An antibody Fv against a VapC9 PIN-like protein

A phenylalanine on one helix, flanked by aliphatic side chains and ringed by lysines and arginines, marked the binding site on the VapC9 PIN-like domain-containing protein from unclassified Candidatus Bathyarchaeota. All structures and binding outcomes described here were predicted by a model, and none was measured experimentally.

Target sequence: MPYRVILDSNFLFLVVSTKLDIFSEIENIIPGRVQFCIADLVRKELVKLSLKKSEVGRKAEFALRLVDKCDNVKIESKDFEKVDDALVRFAGKNEVIVATSDKELRHRLRDINVPVIYVRGRSRVELEGFPLKCGG

Starting antibody: VH: EVQLVESGGGLVQPGGSLRLSCAASGFIFFFRDMNWVRQAPGKGLEWVGQIENDADGYTTHYAESVKGRFTISRDDSKNSLYLQMNSLKTEDTAVYYCARDSGDRGGLDYWGQGTTVTVSS VL: DIVMTQTPLSLSVTPGQPASISCKSSQSLVDSDGDNLLNWVLQKPGQSPQRLIYEASNRASGVPDRFSGSGSGTDFTLKISRVEAEDVGVYYCMQSLELPTFGQGTKLEIK

In silico complex, binder last:
């Protein structure tokens, strides 16, 4: 079974700005096949941002094209729940790896033993935590 | 597999114009910055210019020797890179390569086979 | 512009013997992460250039391990531990710290 890697919006914006080849870099550090995923609520956020006539809007549109081939993961928002809260809740109940550049989100995910992929410096992807699959 | 194929080279008189194309396949073209590099007969490699991706506004950069005469453009829907060369000089005679910028800060990681431009009266 | 200077400009080597090429830059090629953004490119006779080494010491995919790069700052070296007939060509160093510039090239021949 492939390892599911969920890409968050902050990670995608970092990738766009640094021009890092994230798919190759992540595949090099994960011990097995990788399935790249984007949460529906993250995709919605990017669509909303892409409507802005600004640098942020341009980068959001670019990020959407970059992840067009990624699988969708449904994460339904609960009342008053922010995107990061929904992602932490989902990752706590599902075996996924989260790619994020947000230090606070990384800390929250590591506190509940979710493996996290992040960028160190400007050119390197690192994995914190061990992605375990209990197989039969 | 990554492939870059240049075309549009030929013989042209000084002062003339020529447009080169580079067809890309095997990678996500719209993500990558793209470069032109040339090599005069019997000489070394000379960087000509670069065009950045859409996220950076398709910003272009040129070597001083071609600035004002050459224009780089791209069409991401056709996976194509272009070099418009105007006011050509005999010094522009060279093999022209398109080259892909590496996403890992490793310079130019893939090169095409080149197309030959000869500027002669 | 960052000037890249290669020595020697021509090298004739007996097959099986080592070869060494030097590249010096007019300023440090160390980026903010501490990486040396120096690359080596080989152009074999009648062929287009191909990347050999990036970030001073990393071999590109498919490059034999007899090729090694070393150095830091402004001084860099490409070594071939045992030259083979297929290694003939022109070797260029190239900096990628800013807009690219190339060394003059080093022609390697078999004697």

Numbering is sequential along each chain. Antibody residues are labelled heavy or light, and unlabelled residues belong to the target. In the starting model, heavy Phe30 and heavy Phe31 lay against Phe62 and Leu66, while antibody carboxylates paired with Lys19, Arg65 and Arg124. Each variant was built on, and compared with, the best design so far, called the incumbent.

The first variant, heavy G103E with light S32D/D33V, was strongly disfavored by the calculation. Light Asp33 had rested against Gly121 and Arg122 and hydrogen-bonded to the Arg122 backbone, whereas the other two positions only grazed the target. A valine side chain cannot form such a bond, but the variant could not be placed reliably, and the cause remained open.

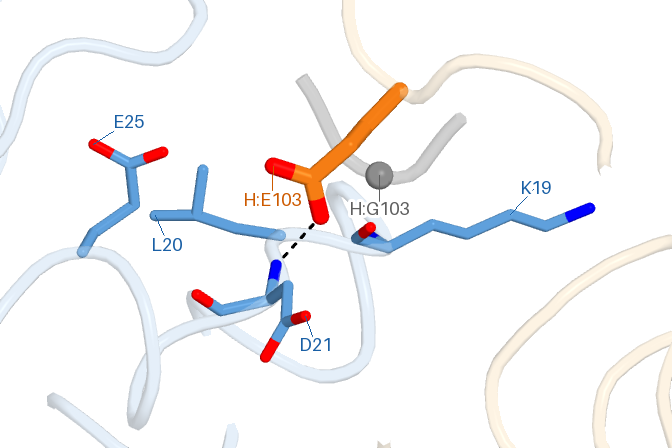
Heavy G103E, with the old residue in gray, the new in orange, and target Lys19, Leu20, Asp21 and Glu25 in blue. Only one of the repeated predictions is pictured each time, with dashes for its possible hydrogen bonds; the text follows the consensus of the predictions, so the two can differ.

Heavy A55L was predicted to weaken binding. The alanine had touched Phe62; the leucine kept that contact and reached Arg58, adding a backbone hydrogen bond. Heavy Ile28 also met Leu66, but heavy Asp54 came away from Phe62. The extra contacts did not explain the decline, although the loop may have paid to accommodate a larger residue.

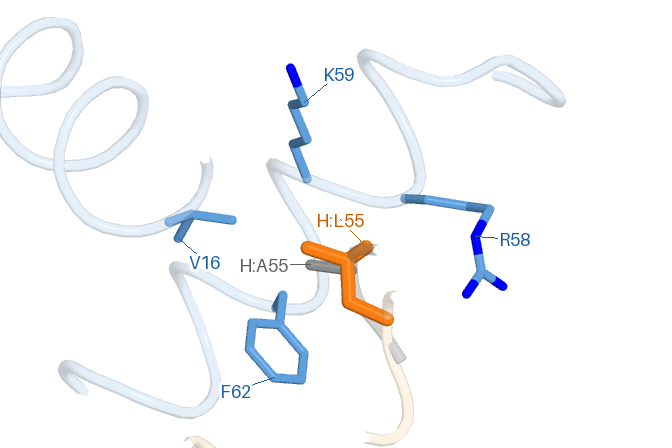
Heavy A55L beside target Val16, Arg58, Lys59 and Phe62.

With heavy D104Y and light S32Q, computed binding went up, and this variant became the incumbent. Heavy Asp104 had made no lasting contact. The tyrosine lay against Thr18, Arg122 and Ser123, hydrogen-bonded to Arg122, and formed a main-chain hydrogen bond with Thr18. Light Gln32 also settled against Arg122. Fuller coverage of that arginine plausibly helped, though neither mutation was tested alone.

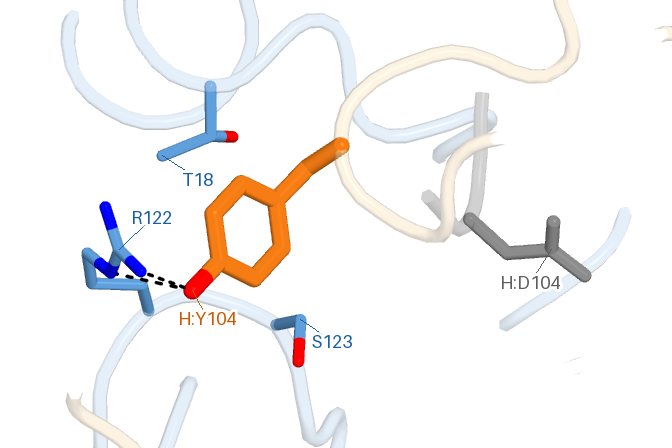
Heavy D104Y near target Thr18, Arg122 and Ser123, with the old antibody superimposed on the new pose.

Heavy E52Y/N53W with light D35W was predicted to destabilize the complex severely. Heavy Asn53 had contacted Phe62, while heavy Glu52 and light Asp35 had sat at the edge of contact with Lys19 and Arg124, respectively. No dependable pose emerged. Three large rings may have crowded the interface, and two negative charges were removed near basic residues.

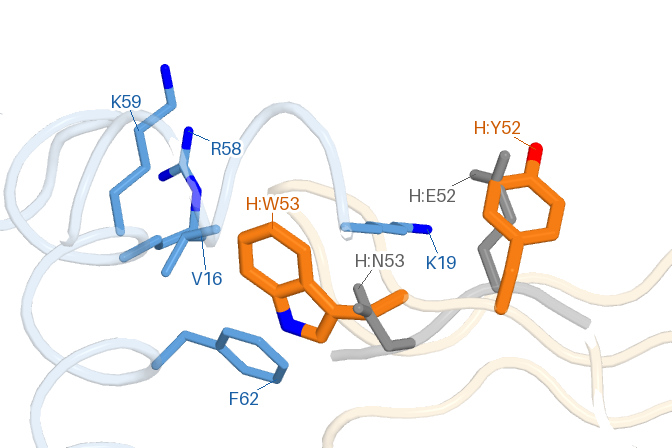
Heavy E52Y/N53W with target Val16, Lys19, Arg58, Lys59 and Phe62.

For heavy D54P/G103Y, predicted binding was far weaker. Heavy Asp54 had touched Phe62 and formed a salt bridge with Arg65, and heavy Gly103 had skimmed Thr18 and Lys19. Adding proline and removing glycine both restrict a backbone, so either loop might have been distorted, but the model was too uncertain to show it.

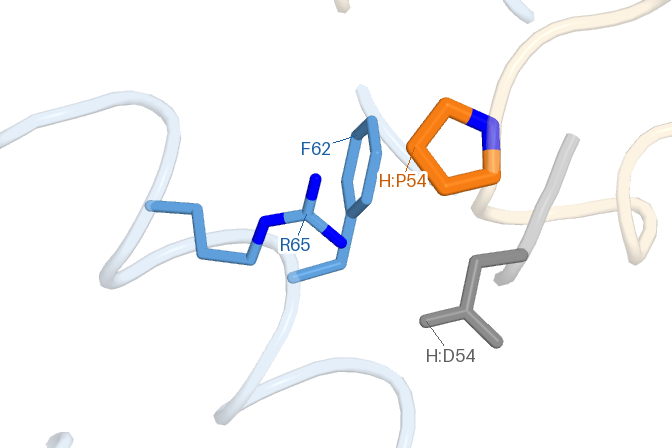
Heavy D54P beside target Phe62 and Arg65.

Heavy F31V/Y104Q with light Q32S sent computed binding sharply down. Heavy Phe31 had nestled among Val15, Lys19, Leu20, Phe62 and Leu66, and the other two residues had covered Arg122. The variant thus trimmed side chains in two regions at once, and without a trustworthy pose the loss could not be apportioned.

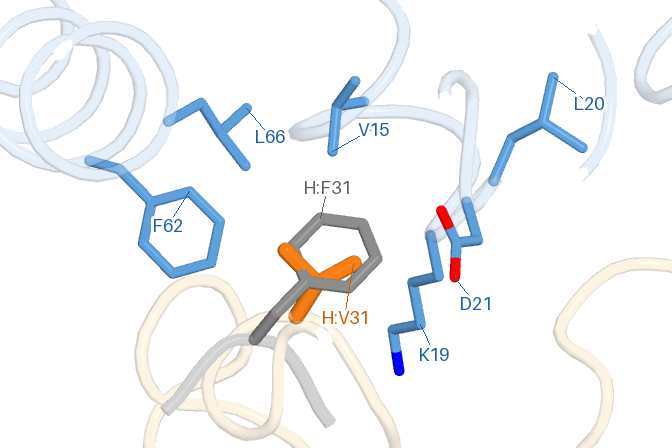
Heavy F31V among target Val15, Lys19, Leu20, Phe62 and Leu66.

Heavy F31I alone was strongly disfavored by the calculation. No reliable complex was obtained, even though isoleucine preserved the hydrophobic character of the position. The likely inference was that a shorter, β-branched side chain could not span the patch from Val15 to Leu66 as the flat phenyl ring had.

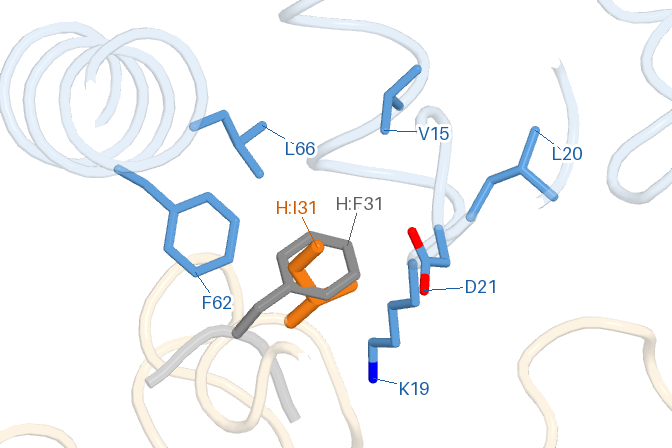
Heavy F31I among target Val15, Lys19, Leu20, Phe62 and Leu66.

Heavy D54Y was predicted to weaken binding. The tyrosine lay against Arg58, Glu61 and Phe62 and hydrogen-bonded to Glu61, and heavy Ala55 gained a backbone hydrogen bond to Arg58. These additions apparently did not repay the loss of the aspartate's salt bridge with Arg65.

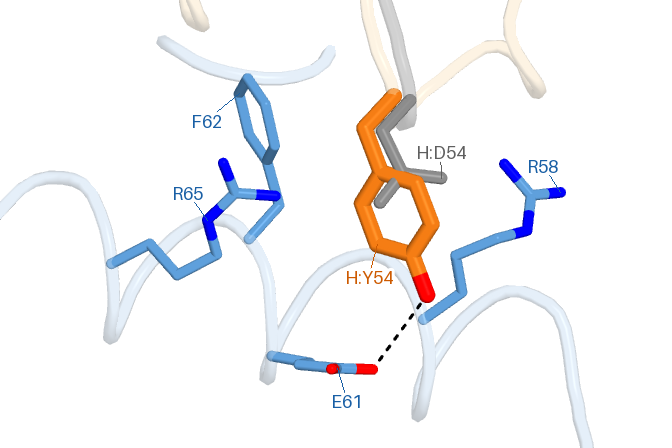
Heavy D54Y with target Arg58, Glu61, Phe62 and Arg65.

Heavy Y104K was predicted to strengthen binding and was carried forward. The lysine kept the packing and main-chain hydrogen bond with Thr18, but gave up the tyrosine's contacts with Arg122 and Ser123 and brought a positive charge close to Arg122. Heavy Asp54 also lost its packing against Arg65. These contacts did not account for the improvement.

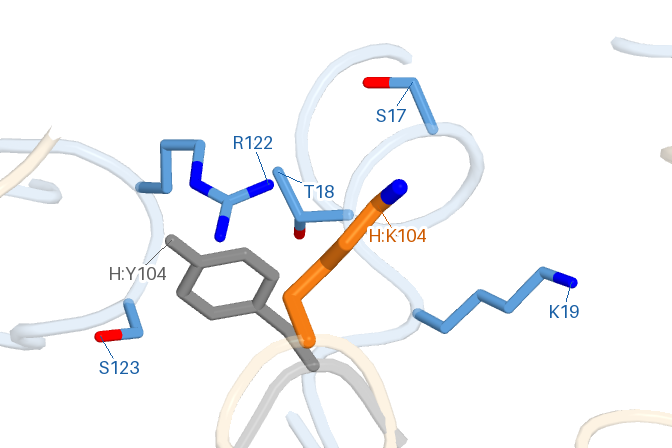
Heavy Y104K near target Thr18, Arg122 and Ser123.

Computed binding went down with heavy D33P/D54S. Heavy Pro33 still touched Lys19 but could not pair with its charge, and heavy Ser54 offered Arg65 a hydrogen bond in place of a salt bridge while leaving Phe62. Losing two ion pairs on a basic surface was a plausible cause, though their separate costs were unknown.

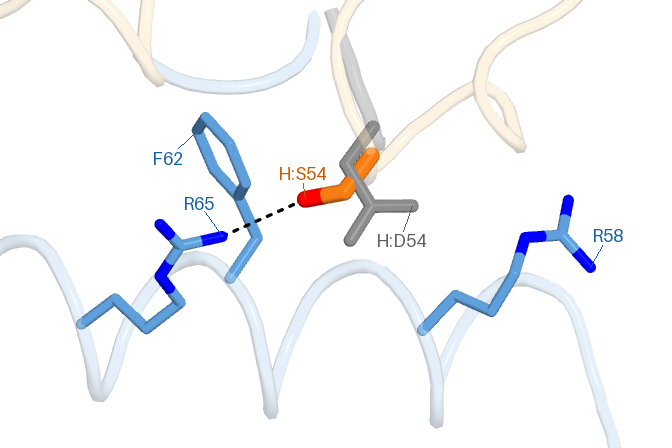
Heavy D54S beside target Arg58, Phe62 and Arg65.

Heavy R32F/A55L/K104D was favored by the calculation and became the incumbent. Heavy Phe32 stayed against Asp21, and heavy Arg100 took over the salt bridge to it. Heavy Leu55 spread across Val16, Arg58, Lys59 and Phe62, with a backbone hydrogen bond to Arg58. Heavy Asp104 held Thr18 and replaced the like-charge approach to Arg122 with a salt bridge.

Elsewhere, heavy Phe31 gained Val16, while some contacts lapsed, including a salt bridge from heavy Glu52 to Lys19. No single mutation could take the credit. Heavy Leu55 had been disfavored alone and heavy Asp104 had been idle at the start, which suggested that their value depended on their surroundings.

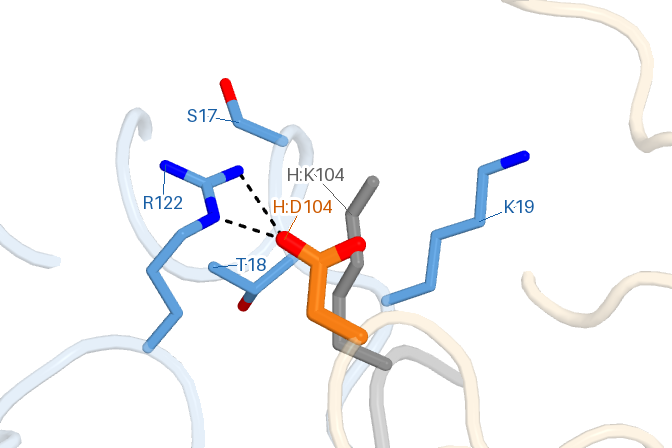
Heavy K104D with target Ser17, Thr18, Lys19 and Arg122.

Light E55T was predicted to destabilize the complex greatly. The glutamate had hydrogen-bonded to Ser123 and paired with Arg124, whereas the short, neutral threonine held nothing consistently. Heavy Gly103 gained a main-chain hydrogen bond with Asp21, but heavy Arg100 lost that residue, and heavy Asp104 lost its bond to Thr18 and approached the like-charged Glu25. The glutamate therefore seemed to help position the heavy-chain loop as well.

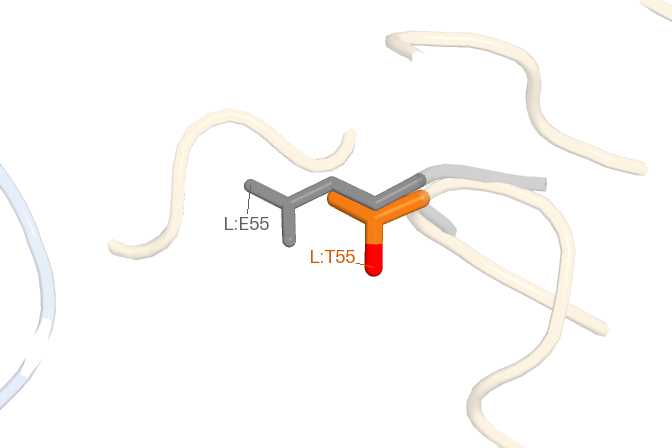
Light E55T, with the old antibody superimposed on the new pose and no target residue near enough to draw.

Predicted binding was much weaker for heavy F32K/D54I/D104L. Heavy Phe32 had rested on Asp21, and the two aspartates had paired with Arg65 and Arg122. Aliphatic replacements could not maintain those salt bridges, a reasonable explanation that remained unconfirmed because the variant had no credible pose.

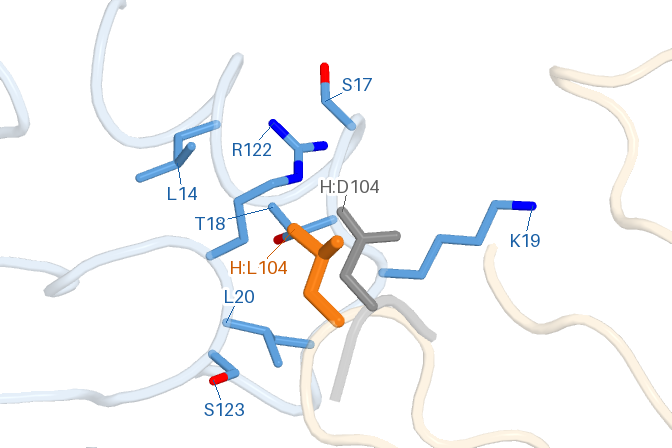
Heavy D104L, superimposed on the earlier design's pose, near target Thr18, Lys19, Arg122 and Ser123.

With heavy F31V alone, computed binding fell steeply. The phenylalanine had touched Val15, Val16, Lys19, Leu20, Phe62 and Leu66, and of these the valine retained only Lys19. Heavy Phe30 reached Leu66 and heavy Phe32 reached Leu20, evidently without compensating. As with isoleucine, the position appeared to need the reach of the ring.

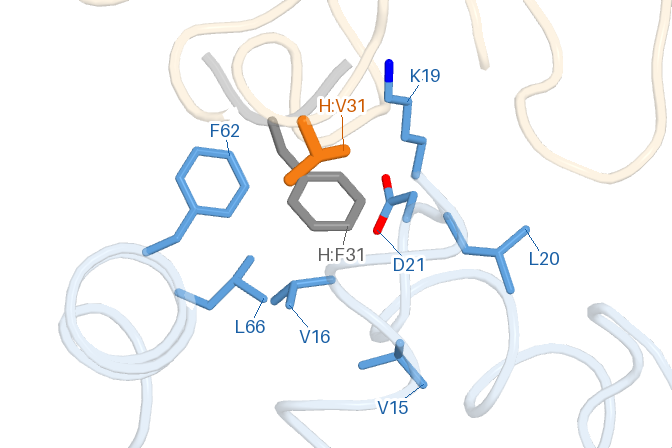
Heavy F31V among target Val15, Val16, Lys19, Leu20, Phe62 and Leu66.

Light E55T/S61E was heavily disfavored by the calculation. Light Thr55 again let go of Ser123 and Arg124, and heavy Arg100 again parted from Asp21. Light Ser61 had only brushed Asn28, and the glutamate replacing it found no stable partner. Restoring the net charge at another position thus did not appear to substitute for the specific ion pair.

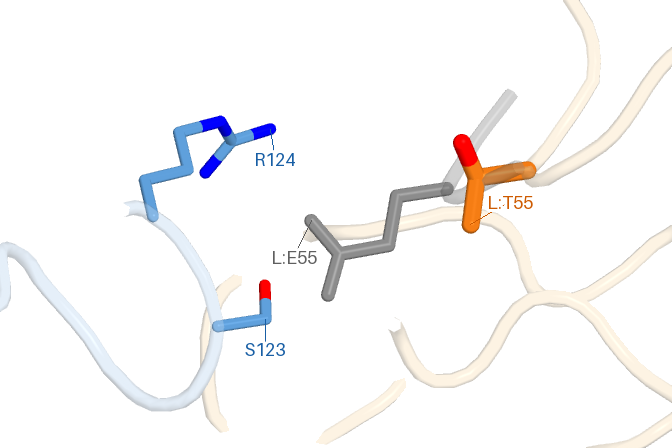
Light E55T beside target Ser123 and Arg124.

The best design overall was the incumbent established by heavy R32F/A55L/K104D, with a confidently modelled interface and far stronger predicted binding than the start. Because heavy position 104 had returned to aspartate, it differed from the start only by heavy R32F/A55L and light S32Q.

Final antibody: VH: EVQLVESGGGLVQPGGSLRLSCAASGFIFFFFDMNWVRQAPGKGLEWVGQIENDLDGYTTHYAESVKGRFTISRDDSKNSLYLQMNSLKTEDTAVYYCARDSGDRGGLDYWGQGTTVTVSS VL: DIVMTQTPLSLSVTPGQPASISCKSSQSLVDQDGDNLLNWVLQKPGQSPQRLIYEASNRASGVPDRFSGSGSGTDFTLKISRVEAEDVGVYYCMQSLELPTFGQGTKLEIK

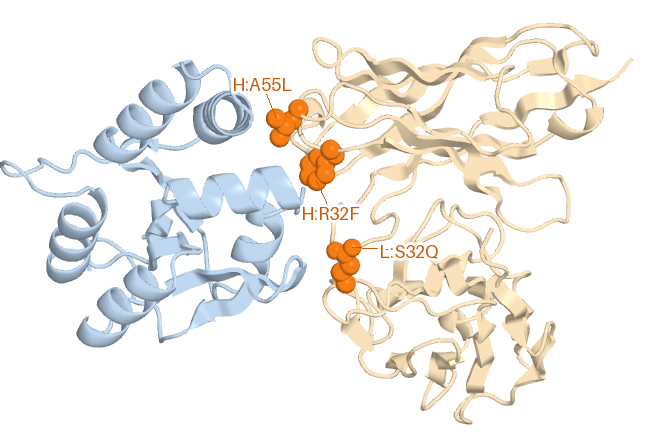
The final complex, with the target in pale blue, the antibody in pale orange and the side chains that differ from the start as orange spheres.

Taken together, the predictions favored a hydrophobic center bordered by well-placed carboxylates. Single mutations gave the clearest support to phenylalanine at heavy 31, between Val15, Leu20, Phe62 and Leu66, and to glutamate at light 55, facing Arg124, followed by aspartate at heavy 54, facing Arg65. The preferred model also paired heavy Asp33 and heavy Asp56 with Lys19, and heavy Arg100 and heavy Arg105 with Asp21 and Glu25, respectively. Heavy Phe32 and heavy Leu55 were favored only as part of a combination. Heavy 104 accepted tyrosine, lysine or aspartate, each bonding to Thr18 through the main chain in a favored design. The calculations argued against small branched residues at heavy 31, against neutralizing the paired carboxylates and, less certainly, against introducing prolines or bulky rings at heavy 52 to 54 or replacing heavy Gly103.